The starting design is a 90-residue helical minibinder modelled against a tetratricopeptide repeat-containing protein from Saccharomonospora viridis.

Target: MLQGADHPSALVTRANLASVLRDLGQLDQARTEFEAVLDIETELQGADHPSTLVTRANLASVLRDLGQLDQARAEFEAVLATRTELLGADHPSTLATRHNLAGVLRDLGQLDQARAEFEAVLATRTELLGADHPSTLATRAKLATVLQELGLGDEQNA

Starting binder: SEDEEDFKKALDKKEEIKELLKNGIKDKELIDKLFEEIGEIAEKYDLPPGFFVRINKDNAEEMYDIGVKETKSENFKKFLEELAKKIISS

Backbone model:
């Protein structure tokens, strides 16, 4: 290889490979590749750089898939804080991070917190995108699941 | 349309990578070339090189929204909007 492991094109290739491995369900390999990319990106550009945040969010998703829920929550919370500061609360990437964090909170059994986060995302997506937008519908469906788990049932289905 | 053909081309190349990996084929040069070709398609539409690789069932709506906001191609923007509408609960 004429290019070292730290070359930008090599990092893109490793992140792409990790994404495909995740899609295939090869989660331990996906984690290993995302962790390697993350270490290099953090050293070169810092933990808060936009491309590093993408890798951190992707790693958090793989950790969630693996059942490493406390780690996934911690990463999504950190990425959310940074994206909120840098991009604003209404930015699509910030909303997606909140949506994913709410999912991890649900998986952890922290249903009141998951509900609060899904409600916040739903309100913002409804305002910005409309009630019938696919992203809004996806969040509403996830909120409905959490409400059923809380025993509150979704009266809106009537 | 050329936009729809390019989208299919990117997804077909991603599926080729998946099949190679499922069968234990780890030809790095071939896999790297396929990733590069997918990235070139993304860049044609002013999208990050990993755009098409990163789309999956869990994030498709978000990725299409990002693509709609970032692409300079009006035809591709409309195509992504139609794809997002097809992701309805049915």
């Amino acid at each position: 290889m004429l290019q070292g492991a730290d070359h930008p094109s090599a990092l893109v290739t490793r992140a792409n490979l990790a994404s495909v491995l995740r899609d295939l369900g090869q989660l331990d390999q996906a984690r290993t590749e995302f962790e390697a990319v993350l270490d290099i990106e953090t050293e070169l550009q810092g933990a808060d750089h936009p491309s590093t945040l993408v890798t951190r969010a992707n790693l958090a998703s793989v950790l969630r898939d693996l059942g490493q829920l406390d780690q996934a929550r911690a990463e999504f919370e950190a990425v959310l804080a940074t994206r909120t500061e840098l991009l604003g609360a209404d930015h699509p990437s910030t909303l997606a991070t909140r949506h994913n964090l709410a999912g991890v909170l649900r998986d952890l059994g922290q249903l009141d917190q998951a509900r609060a986060e899904f409600e916040a995302v739903l309100a913002t997506r409804t305002e910005l995108l409309g009630a019938d937008h696919p992203s809004t519908l996806a969040t509403r469906a996830k909120l409905a699941t959490v409400l059923q788990e809380l025993g509150l049932g979704d009266e809106q289905n009537a | 349309s050329e936009d729809e053909e390019d989208f299919k081309k990117a997804l077909d190349k991603k599926e080729e990578i998946k099949e190679l990996l499922k069968n234990g084929i780890k030809d790095k040069e071939l896999i790297d070339k396929l990733f590069e070709e997918i990235g070139e398609i993304a860049e044609k539409y002013d999208l990050p090189p990993g755009f098409f690789v990163r789309i999956n069932k869990d994030n498709a709506e978000e990725m299409y929204d990002i693509g709609v906001k970032e692409t300079k191609s009006e035809n591709f923007k409309k195509f992504l909007e139609e794809l997002a509408k097809k992701i309805i609960s049915s």

The binder's first two helices rest on the target's first helix, where binder Leu21 and Phe35 meet a patch formed by target Leu17, Val20 and Leu24. Binder Lys14 pairs with target Asp23, and binder Asp58, in a loop, with target Arg22. The third and fourth helices reach the later repeats. All structures and outcomes here come from computer prediction, and none is confirmed by experiment. Each mutation is made in the binder, starting from the best design so far.

Q: Binder Arg54, in the loop, only grazes target Ala15, Asn16, Ser19, Val54 and Asn58. Is R54V predicted to be good or bad for binding?

A: Neither, so it is set aside. Valine just brushes target Ser19, and binder Lys18 stops packing on target Asp23. The arginine's light contacts seem to add little here.

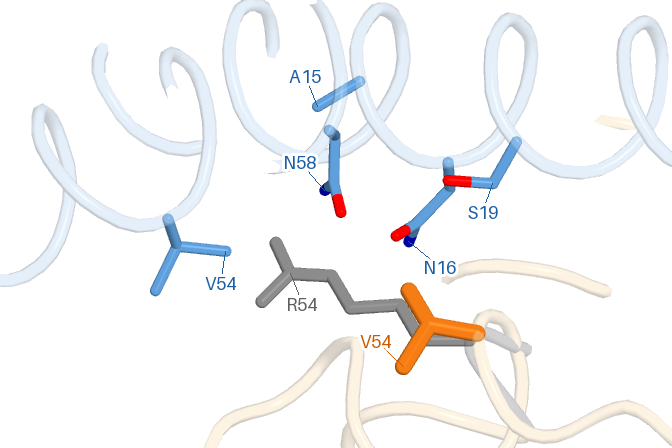
R54V near target Ala15, Asn16 and Ser19, with the old side chain gray, the new one orange and target residues blue. These views use one predicted model apiece and draw its polar contacts as dashes; some don't hold up in repeat predictions, and the text doesn't count them.

Q: Binder Asp58 forms a salt bridge with target Arg22. What is the predicted binding outcome of D58E?

A: No meaningful shift, and aspartate stays. Glutamate keeps the bridge, and binder Pro49 gains contact with target Val12. The longer acid also approaches target Asp65, whose like charge may cancel any benefit.

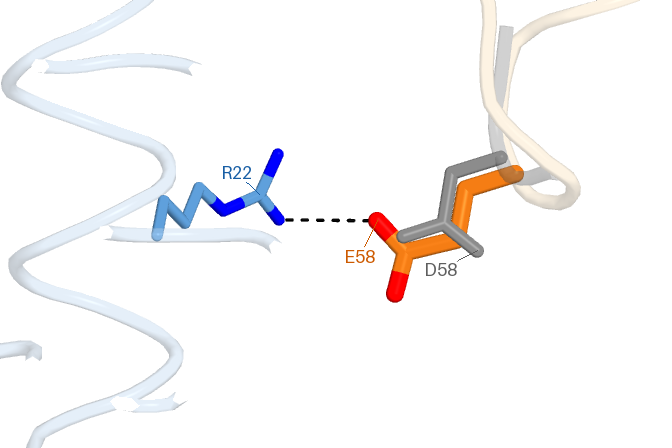
D58E beside target Arg22.

Q: Binder Asp65, on the third helix, hydrogen-bonds to target His133 and Ser135. Should D65N be avoided?

A: Yes, predicted binding drops, and the mutant has no reliable placement on the target. Asparagine is similar in size but neutral, so the charged acid is probably the better hydrogen-bond acceptor here.

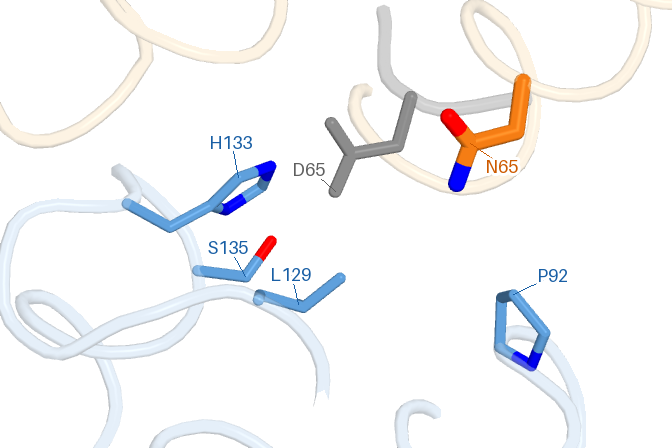
D65N with target Pro92, His133 and Ser135.

Q: Binder Asn56, in the loop, lies at the fringe of target Arg22 and Asp23. With N56L, would the modelled complex be more or less stable?

A: Much less stable, with no dependable binding arrangement. Such faint contacts don't explain the loss. Asparagine may help shape the loop, or leucine may be ill suited to charged neighbours.

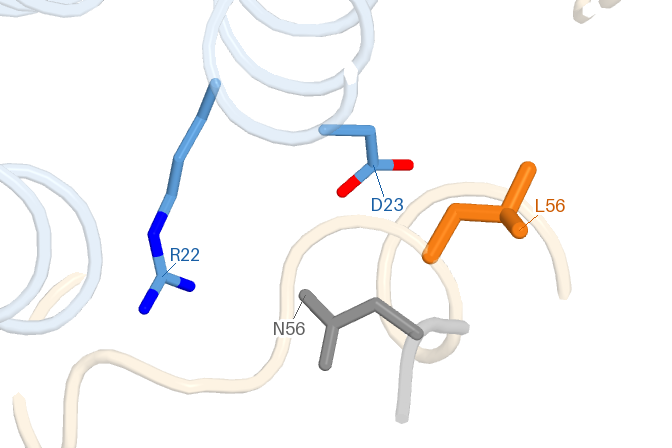
N56L laid onto the earlier design's pose, near target Arg22 and Asp23.

Q: Binder Lys22, on the first helix, leans against target Leu24. Is K22W expected to be good or bad for binding?

A: Very bad, and the binder's position becomes uncertain. A nearby leucine might seem to invite tryptophan, but the rigid rings may not fit where a flexible lysine does.

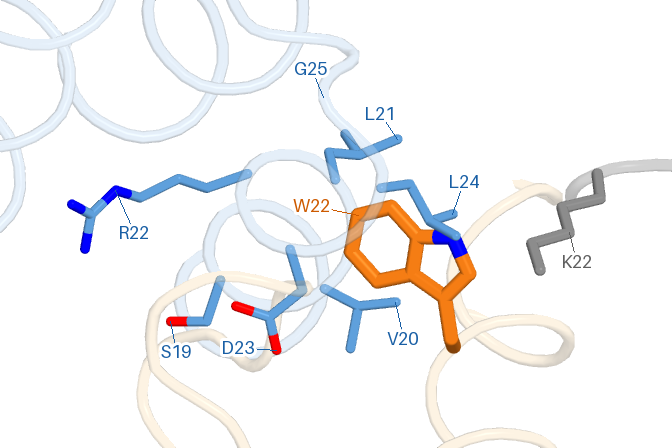
K22W laid onto the earlier design's pose, near target Asp23 and Leu24.

Q: Binder Leu21, on the same helix, nestles against target Leu17 and Leu24. What does L21P do to predicted binding?

A: It causes a large reduction, leaving no convincing docked structure. Proline lacks both leucine's reach and the backbone NH a helix relies on, so it probably harms packing and helix together.

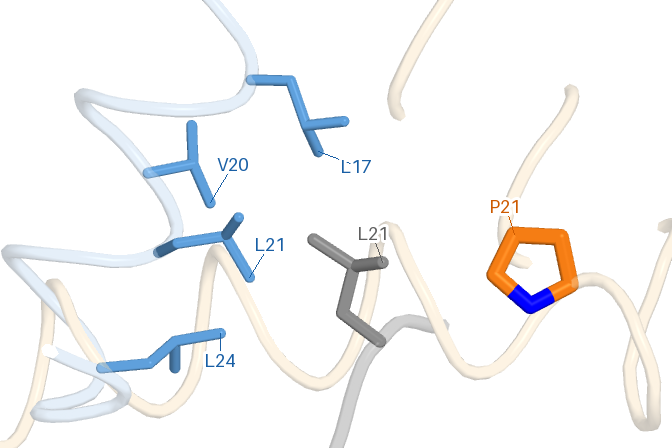
L21P laid onto the earlier design's pose, with target Leu17, Val20 and Leu24.

Q: Binder Val53, in the loop, rests on target Asn16. Should V53F be avoided?

A: Yes, computed binding falls, and no clear pose emerges. The space against the target's helix is probably too tight for an aromatic ring.

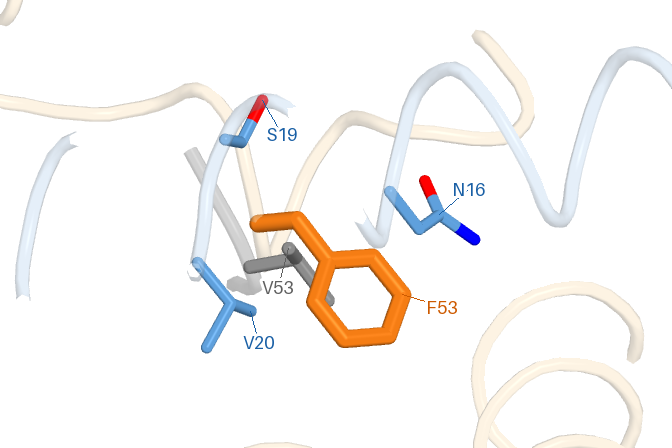
V53F with target Asn16, Ser19 and Val20.

Q: Binder Arg54 lightly touches the surface around target Asn16 and Ser19. Would R54K make the modelled complex more or less stable?

A: Less stable, with the binder's placement in doubt. Keeping the positive charge is evidently not enough. Since valine is tolerated, the contacts offer no clear explanation.

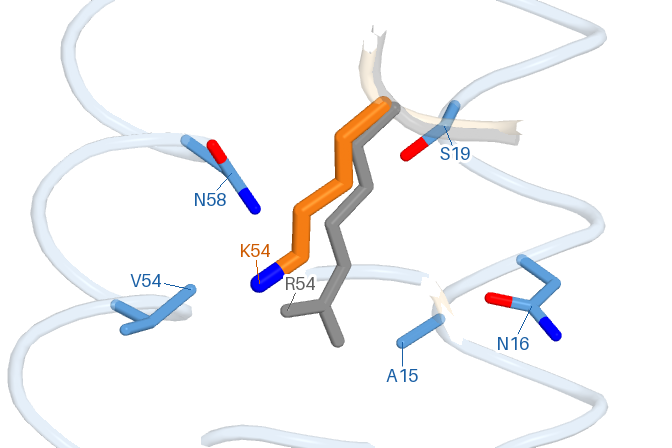
R54K laid onto the earlier design's pose, near target Ala15, Asn16 and Ser19.

Q: Binder Phe52, in the loop, has no consistent contact with the target. Is F52L predicted to be good or bad for binding?

A: Very good, and this mutant becomes the best design so far. Leucine has no consistent target contact either, but binder Asp58 gains hydrogen bonds to target Ser61 and, through backbone, to target Asn100. Binder Glu62 gains one to target Ser93, while binder Asp65 loses its bond to target Ser135. The smaller side chain may let the loop and third helix settle more snugly.

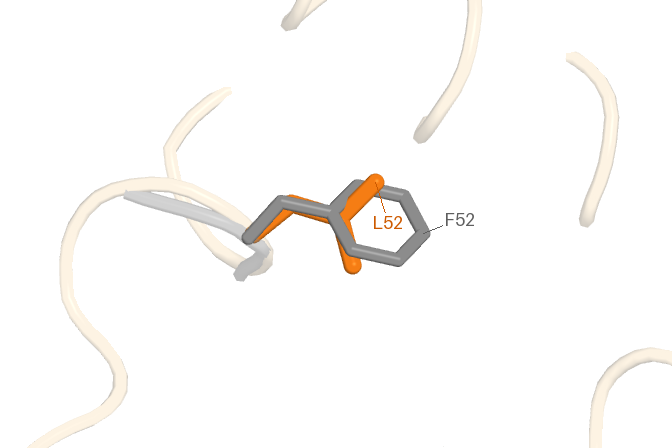
F52L, with no target residue close enough to be drawn.

Q: With F52L carried forward, binder Asp58 engages target Arg22, Ser61 and Asn100, and lies near target Asp65. What is the predicted binding outcome of D58K?

A: A large reduction. Lysine loses those bonds and only skims target Asp65, while binder Glu62 loses its bond to target Ser93. New contacts elsewhere, including binder Asn56 with target Asp23, don't compensate. Target Arg22 probably repels the reversed charge.

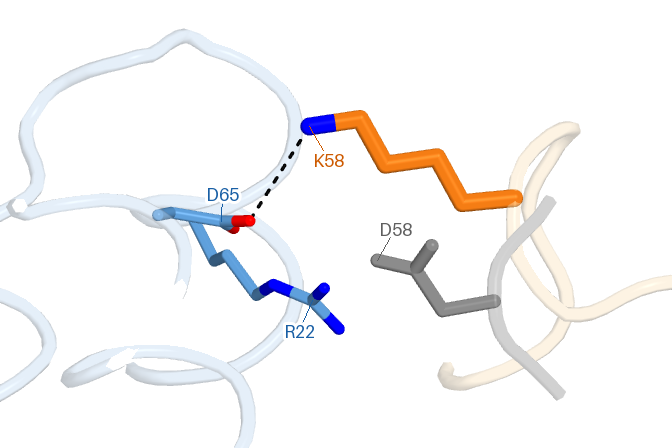
D58K near target Arg22 and Asp65, with the old binder laid onto the new pose.

Q: Binder Asp58 has the same partners, target Arg22, Ser61 and Asn100. Should D58Q be avoided?

A: Yes, predicted binding drops sharply. Glutamine finds no lasting contact, and binder Glu62 lets go of target Ser93. The similarly sized glutamate was tolerated before F52L, which suggests that the missing charge is the problem.

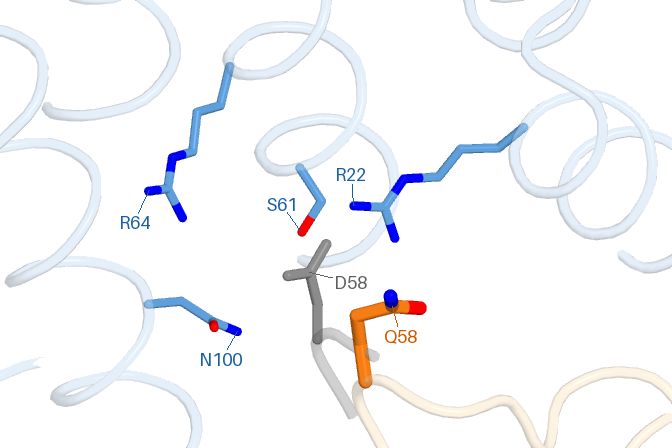
D58Q with target Arg22, Ser61 and Asn100.

Q: Binder Val53 still sits against target Asn16. With V53I, would the modelled complex be more or less stable?

A: About equally stable, so valine stays. Isoleucine keeps the contact, though binder Ile17 and Lys18 lose their packing on target Val20 and Asp23, respectively. The site seems to accept an extra methyl group more readily than a ring.

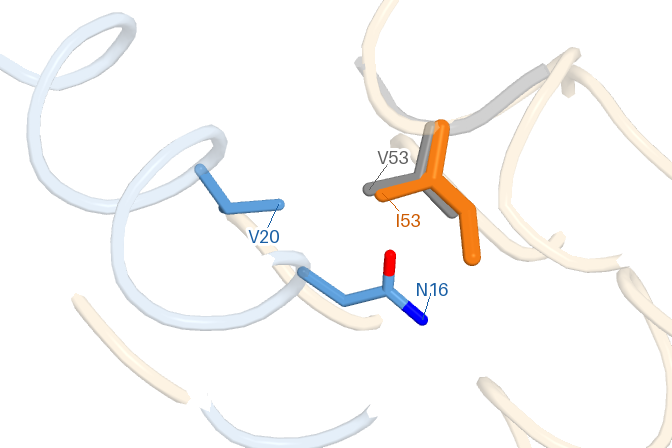
V53I with target Asn16 and Val20.

Q: Binder Phe35, on the second helix, covers target Asn16, Leu17 and Val20. Is F35L expected to be good or bad for binding?

A: Very bad. Leucine reaches only target Asn16, and new packing between binder Leu21 and target Leu21 doesn't make up for it. The broad ring is probably needed to span this hydrophobic patch.

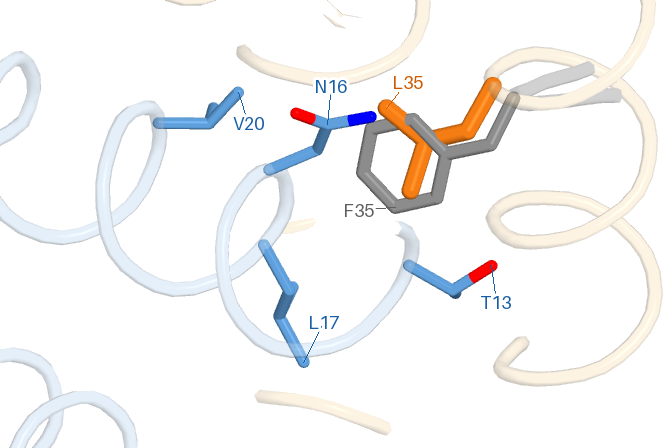
F35L with target Asn16, Leu17 and Val20.

Q: Binder Ile66, on the third helix, makes glancing contact with target Ser93. What is the predicted binding outcome of I66V?

A: No meaningful shift, and isoleucine stays. The shorter valine drops out of regular contact, so that touch apparently matters little.

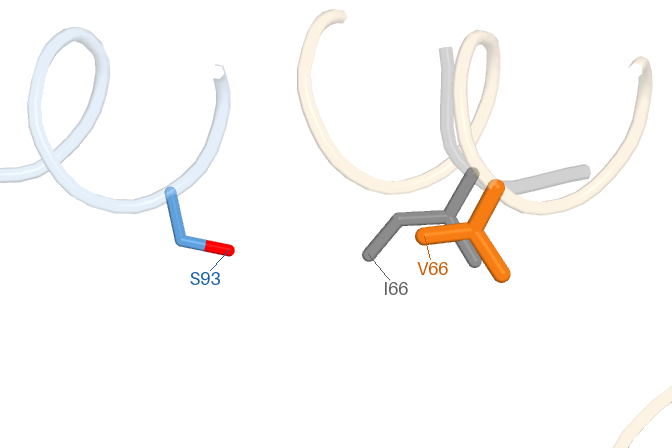
I66V near target Ser93.

Q: Binder Asp58 holds its salt bridge to target Arg22 and its hydrogen bonds to target Ser61 and Asn100. Should D58W be avoided?

A: Yes, computed binding falls steeply. Tryptophan lies against target Arg22 and Asp23, and binder Asn56 bonds to that aspartate, but position 58 loses its polar links. Bulk seems a poor substitute for charge pairing.

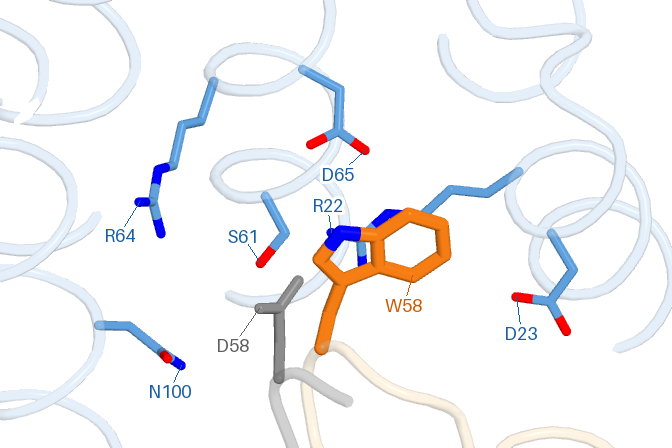
D58W with target Arg22, Asp23, Ser61 and Asn100.

Q: In the F52L design, binder Arg54 hydrogen-bonds to target Asn16 and the backbone of target Val12. Would R54Q make the modelled complex more or less stable?

A: More stable, so the mutant carrying F52L and R54Q is now the best design so far. Glutamine keeps the bond to target Asn16 and packs against target Ala15. Binder Lys18 gains a salt bridge to target Asp23 and binder Pro49 meets target Val12, while binder Lys22 leaves target Leu24. A neutral amide may suit this uncharged spot by hydrogen-bonding, which valine's side chain cannot, without the charge of arginine or lysine.

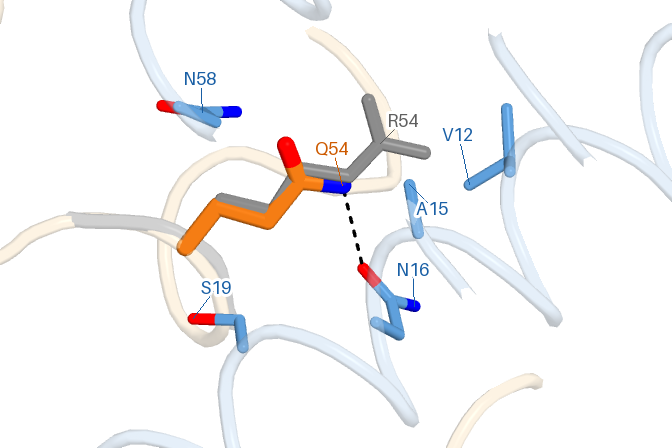
R54Q with target Val12, Ala15 and Asn16.

Q: Binder Glu62, on the third helix, hydrogen-bonds to target Ser93 and rests on it and target Ala96. Is E62R predicted to be good or bad for binding?

A: Bad, so glutamate stays. Arginine still touches target Ser93, but loses the hydrogen bond and the contact with target Ala96. It also comes near target Arg83, where repulsion probably adds to the cost.

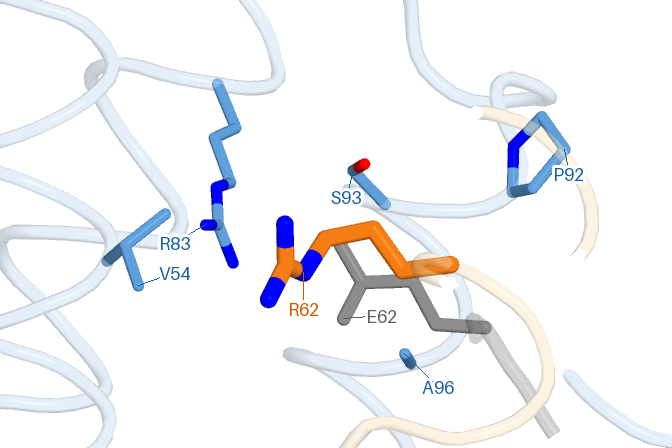
E62R with target Arg83, Ser93 and Ala96.

The best design overall carries F52L and R54Q. It is predicted to bind far better than the start, and its interface is modelled with confidence.

Final binder: SEDEEDFKKALDKKEEIKELLKNGIKDKELIDKLFEEIGEIAEKYDLPPGFLVQINKDNAEEMYDIGVKETKSENFKKFLEELAKKIISS

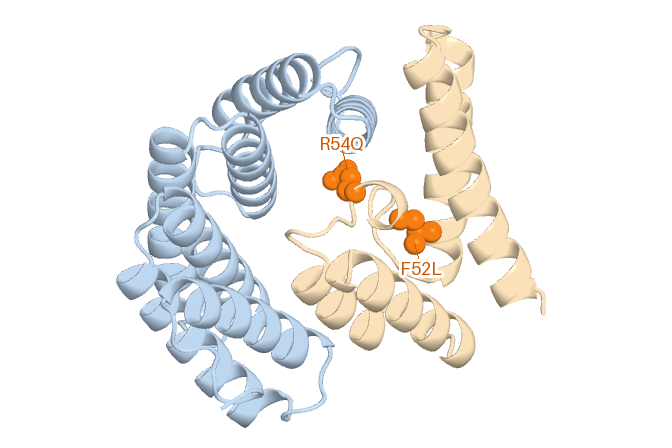
The final complex, with the target pale blue, the binder pale orange and the side chains that differ from the start as orange spheres.

For this target, the predictions favor hydrophobic cover over its Leu17, Val20 and Leu24, supplied by leucine at binder position 21 and a phenylalanine ring at 35. Binder Lys14 and Lys18 pair with target Asp23 alongside. In the binder's loop, they favor leucine over phenylalanine at 52, a compact branched residue at 53, and glutamine at 54 facing target Ala15 and Asn16. They also favor acids at binder position 58, opposite target Arg22 and Ser61, and at 62, beside target Ser93. Aspartate is preferred to asparagine at binder position 65, at least in the starting design.

On the binder, the predictions argue against proline at 21, tryptophan at 22, a ring at 53, leucine at 35 or 56, lysine at 54, arginine at 62, and losing the negative charge at 58.